# Reading a minibinder interface on a MIP18 family-like protein

Target, a MIP18 family-like domain-containing protein from Pseudomonadota: MIRAEAMSEPENATVCDSIRDALRMIIDPELGRNIVDLGLIYDVSVEDGGIAHVTMTTTTKGCPASEYLKEAVRNCVWYVPGVEYAEVRLTYEPAWTPDMMAG

Starting minibinder, 77 residues: DSDEELYRLFRAVNRIVAERMKELRRRLRRLEREGRGDSEEARRVRRELEEALDLMFYIQRVLFEEMRRRRERAARQ

The site spans a helical surface of the target, including Y68, E71, N75, W78 and Y79, and nearby loops carrying I27, P29 and P64. The binder meets it with two helices. All structures and binding outcomes here are computed, not measured.

Each candidate adds swaps to the current lead, initially the starting minibinder, and is compared with it. Swaps persist only when a candidate becomes the lead.

## Around target M25 and Y68

Q: How does F57Y+L63I fare?

A: It ranks far worse. In the lead's second helix, F57 touches target M25, and L63 touches target P29 and Y68. An added hydroxyl or altered branching might disturb these nonpolar contacts, but the candidate cannot be placed reliably.

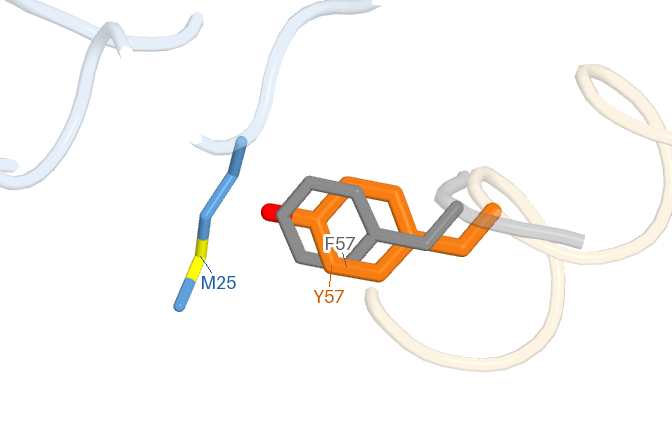
F57Y overlaid on the earlier pose near target M25, with the old side chain gray, the new orange and target residues blue. Each close-up shows one of several predicted models, with close polar atoms joined by dashes; the text goes by what most predictions agree on, which may be fewer bonds.

Q: What about R11K+Q60L?

A: The pair is predicted to diminish binding sharply, leaving no dependable pose. Binder R11 forms a salt bridge with target E71, while Q60 hydrogen-bonds to the target backbone at M25 and I27. Lysine keeps the charge with less reach; leucine's side chain cannot hydrogen-bond.

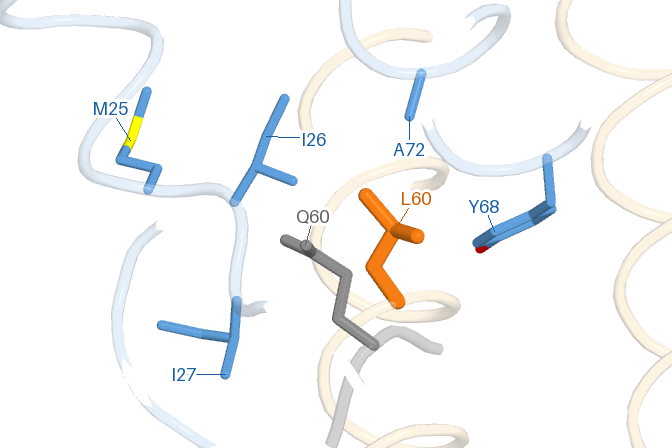
Q60L near target M25, I26 and I27.

Q: What follows from E4D+R11Q+L53Y?

A: By the model, this candidate is far less likely to bind, and its placement is uncertain. It shortens the side chain against target P64, removes the charge facing target E71, and enlarges a residue without steady target contact. Any could contribute.

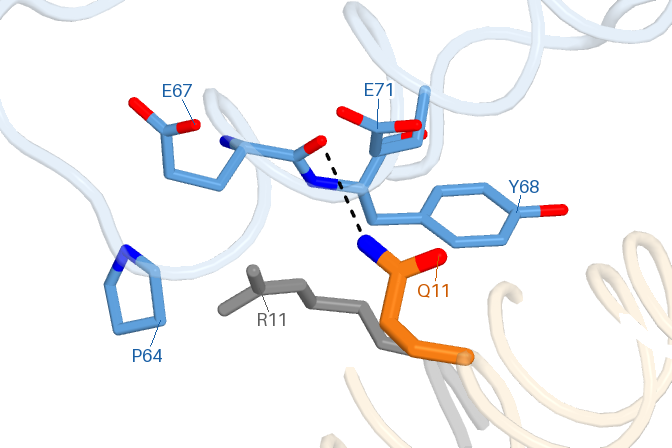
R11Q near target E67, Y68 and E71.

## Target N75, W78 and the P29 loop

Q: How does A18G+K22R compare?

A: It is predicted to boost binding and becomes the lead. In the first helix, R22 keeps lysine's contact with target W78 and adds a hydrogen bond to target N75, which G18 only grazes. Glycine may make room for arginine.

Elsewhere, binder N14 gains a backbone hydrogen bond with target N75, binder R29 pairs with target E84, and binder L53 reaches target Y79. Binder R11 loses its salt bridge.

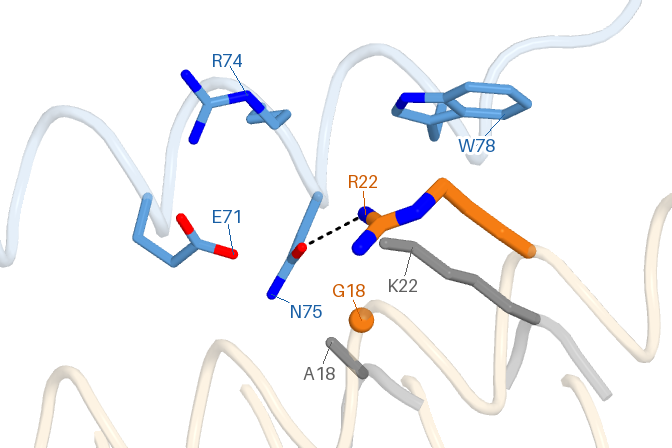
K22R and A18G near target N75 and W78.

Q: What does R26K+L49A+F64A do?

A: It is expected to reduce affinity greatly. Binder A49 still touches target Y79, but K26 loses a faint contact with target W78, and A64 keeps target P29 while losing G32. Despite gains elsewhere, binder R22 leaves target N75 and W78, suggesting a shifted interface.

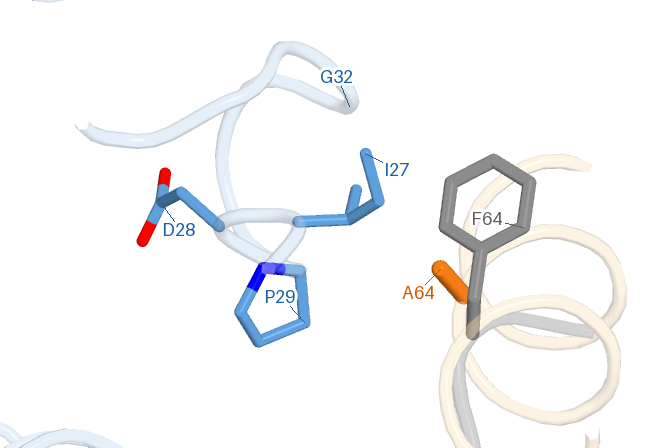
F64A near target P29 and G32.

Q: And L49V+Q60W?

A: These swaps are predicted to be severely damaging, and no clear pose emerges. Valine shortens the side chain against target Y79. Tryptophan replaces glutamine's slim amide with a bulky ring, plausibly disrupting its hydrogen bonds to the target backbone.

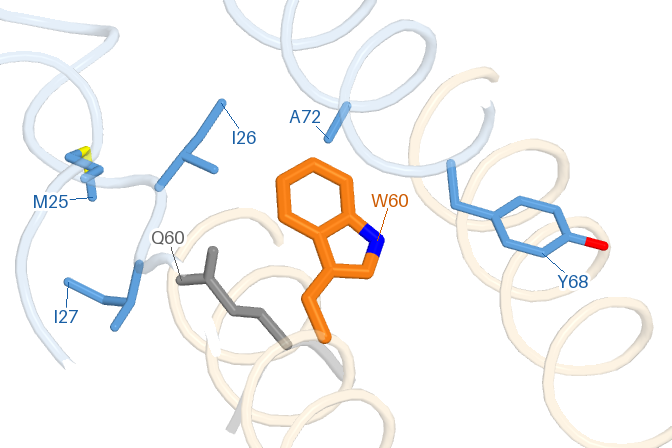
Q60W near target M25, I26 and I27.

Q: Where does R22V+R29Y+F64Y land?

A: It ranks far worse, without a trustworthy pose. Valine cannot reproduce binder R22's hydrogen bond to target N75, and tyrosine lacks the charge with which binder R29 pairs with target E84. F64Y also adds a hydroxyl beside target P29.

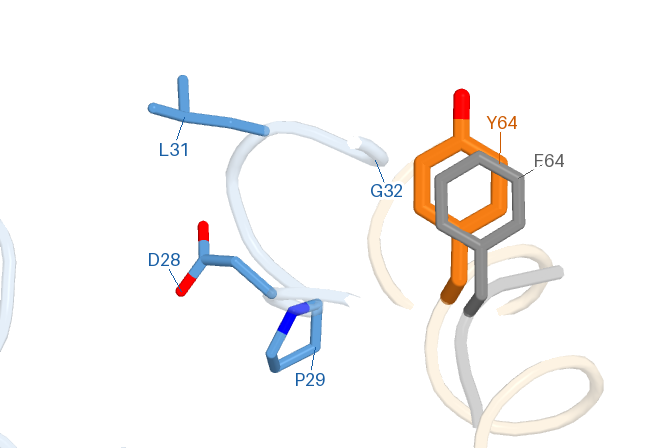
F64Y near target P29 and G32.

Q: What is the effect of G18L+L53M+R71H?

A: The model makes this candidate less likely to bind. Binder L18 meets target N75 and W78, and M53 adds target C76. However, binder N14 and R22 lose their hydrogen bonds with N75, perhaps crowded by leucine. Binder H71 also gives up arginine's bonds to the target backbone at P29 and E30.

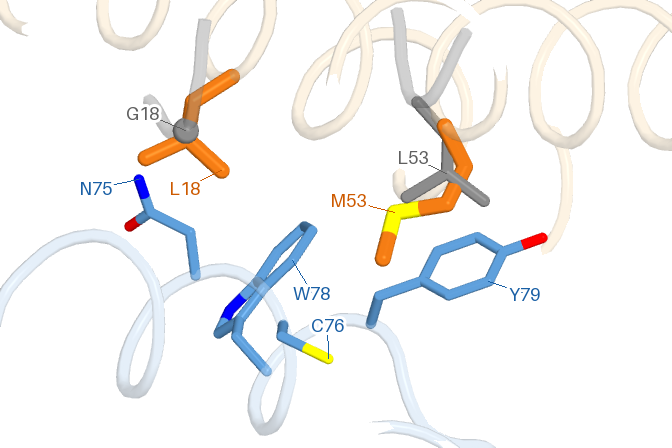
L53M and G18L near target N75, C76, W78 and Y79.

## The target's P64 and W78 flanks

Q: How does Y7F+R11M perform?

A: It is expected to reduce affinity. Binder F7 still touches target P29, P64 and A65, and M11 still touches target E67 and Y68. These contacts do not explain the decline, though losing a hydroxyl and a positive charge near target glutamates could matter.

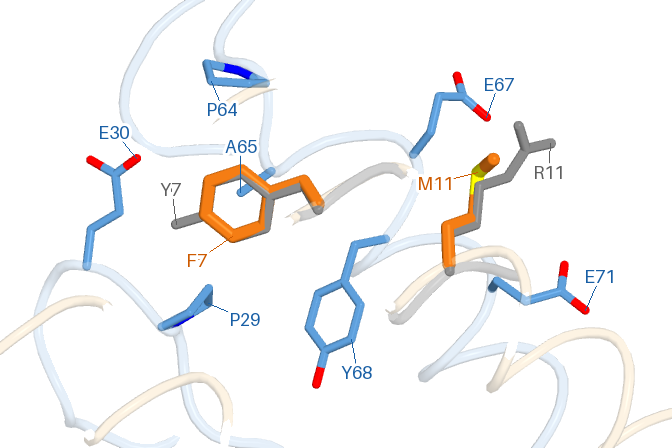
Y7F and R11M near target P29, P64, E67 and Y68.

Q: What happens with R15N+R25H+L63V?

A: A steep fall in binding is predicted, and the pose is unresolved. Binder R15 only brushes target E71, and R25 skims the target from W78 to G82. Both lose length and charge, while valine may fall short of target P29 and Y68.

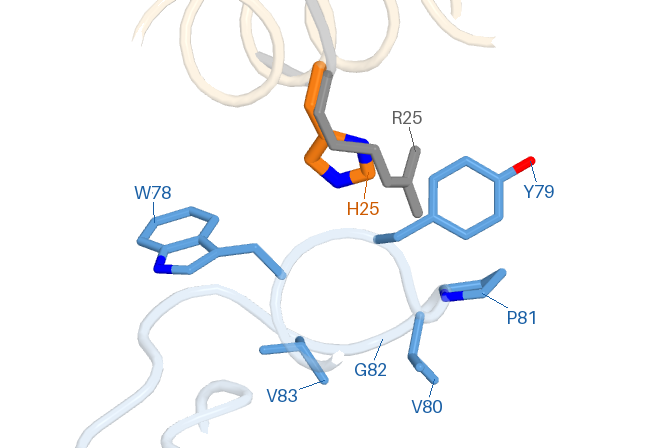
R25H overlaid on the earlier pose near target W78, V80 and V83.

Q: How about Y7N+R22K?

A: This pair ranks far worse and cannot be positioned with confidence. Asparagine removes the ring lying against target P29, P64 and A65. Lysine restores the starting residue, which lacked arginine's hydrogen bond to target N75.

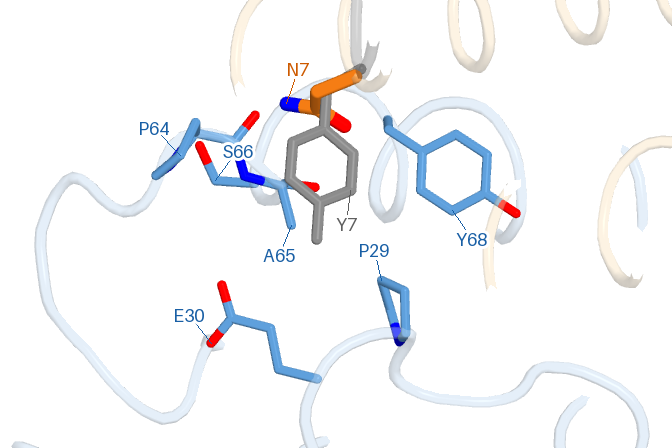
Y7N overlaid on the earlier pose near target P29, P64 and A65.

Q: What comes of R25K+L53M?

A: It is expected to enhance affinity and takes the lead. Binder K25 hydrogen-bonds to the target backbone at W78, V80 and V83, where arginine made only glancing contact. Lysine's compact ammonium group seems suited to the carbonyls at this helix end.

Flexible binder M53 touches target C76 as well as Y79. It also appeared in a poorer candidate, so its own contribution is uncertain.

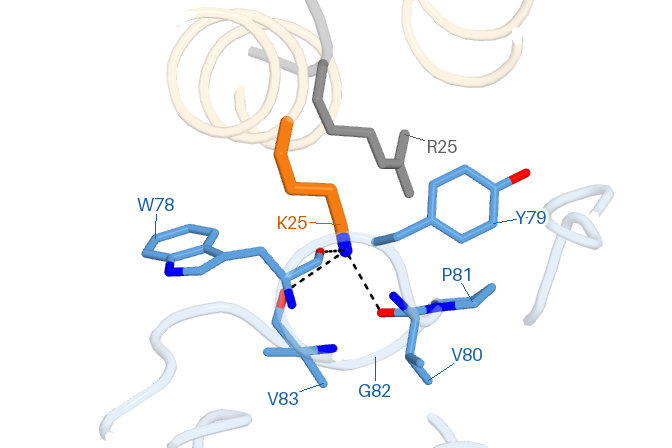
R25K near target W78, V80 and V83.

Q: What does K25A+R33Y bring?

A: By the model, binding becomes far less likely. Binder A25 loses lysine's hydrogen bonds to the target backbone, and binder M21 leaves target N75. Position 33 has no steady target contact before or after, making K25A the likelier cause.

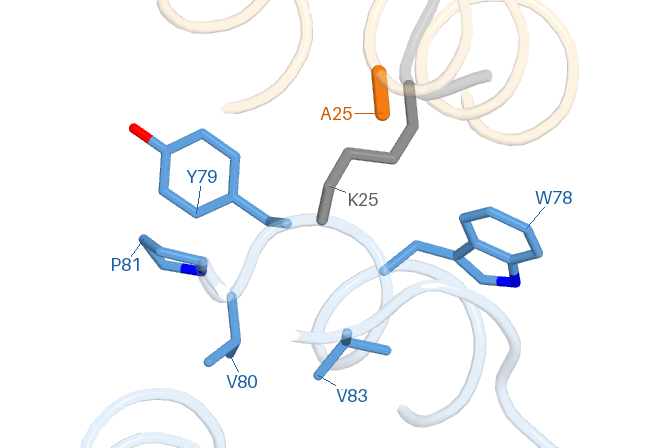
K25A near target W78, V80 and V83.

Q: How does Y7W+M53S turn out?

A: It is predicted to be highly damaging, with no reliable placement. Binder Y7 now hydrogen-bonds to target E30, using a hydroxyl that the larger tryptophan lacks. Serine is probably too short and polar to replace methionine against target C76 and Y79.

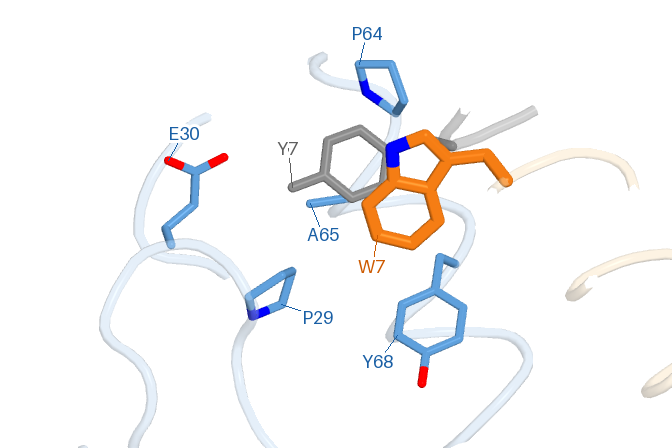
Y7W near target P29, E30 and P64.

Q: And K25I+L63Q+F64L?

A: This candidate ranks far worse, its pose again uncertain. Isoleucine cannot supply lysine's hydrogen bonds, glutamine puts a polar group against target P29 and Y68, and leucine replaces the ring touching target G32. Their effects cannot be separated.

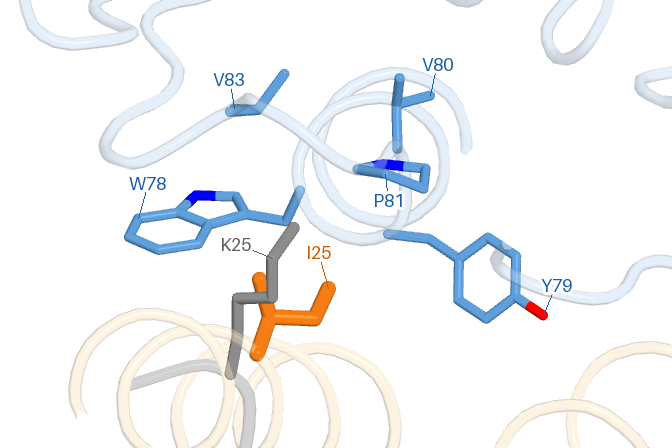
K25I overlaid on the earlier pose near target W78, V80 and V83.

## The target's central helix and loop edge

Q: What is the outcome of N14I+E50S+F64V?

A: The combination is predicted to be advantageous and becomes the lead. Binder I14 extends its contact from target E71 to Y68 and A72, keeping the backbone hydrogen bond with N75. A nonpolar side chain plausibly suits this patch.

Binder V64 trades target G32 for I27 and P29, and binder M67 also reaches P29. S50, like the glutamate before it, only grazes target Y79. No single swap can claim the gain.

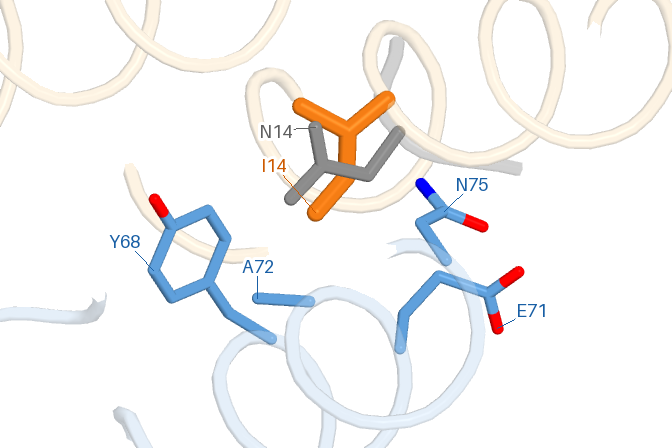
N14I near target Y68, E71, A72 and N75.

Q: How does E4V+R71K compare?

A: It is predicted to be tolerated, ranking about the same, so the lead stands. Binder V4 keeps the contact with target P64. K71 exchanges arginine's hydrogen bonds to the target backbone for a salt bridge with target E30, possibly an even trade.

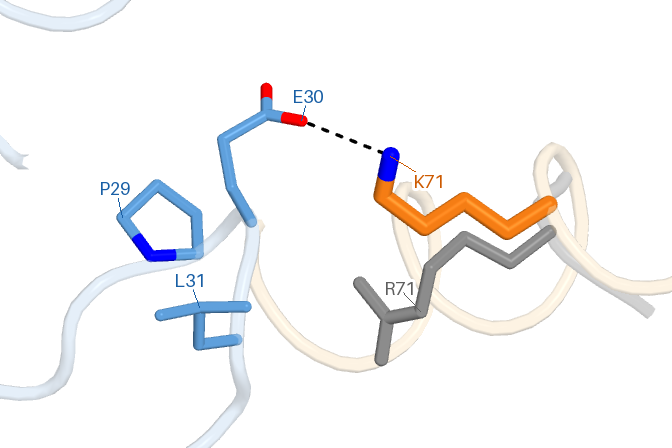
R71K near target P29 and E30.

## What the target wants

The best design carries N14I+A18G+K22R+R25K+E50S+L53M+F64V. It ranks far better than the start and has a confidently predicted interface.

Its sequence: DSDEELYRLFRAVIRIVGERMRELKRRLRRLEREGRGDSEEARRVRRELSEAMDLMFYIQRVLVEEMRRRRERAARQ

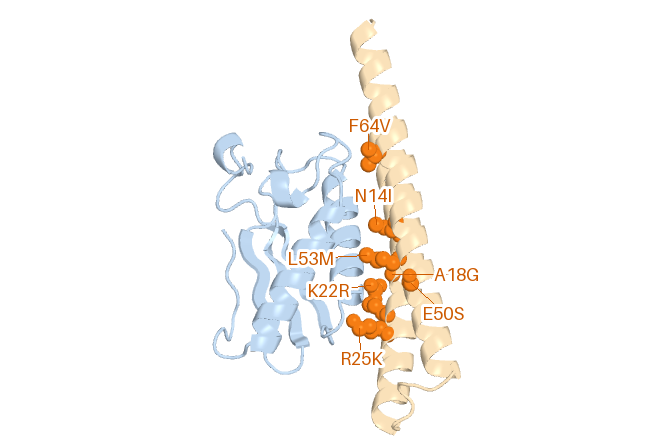
The final complex, with the target pale blue, the binder pale orange and side chains changed from the start as orange spheres.

The predictions favor a nonpolar center: binder F10, I14 and L63 around target Y68; L49 and M53 against target Y79; F57 against target M25; and V64 and M67 against target P29.

They also favor well-placed polar groups. Binder K25 and Q60 bond to the target backbone, R22 to target N75, and Y7 to target E30, while binder R29 pairs with target E84. Binder positions 4 and 71 appear more permissive.

Changes to avoid, judging from the poorer predictions, include removing those polar groups, adding bulk at binder position 18, resizing the ring at 7 and replacing R11 or L63. Because swaps came in combinations, each preference remains an inference.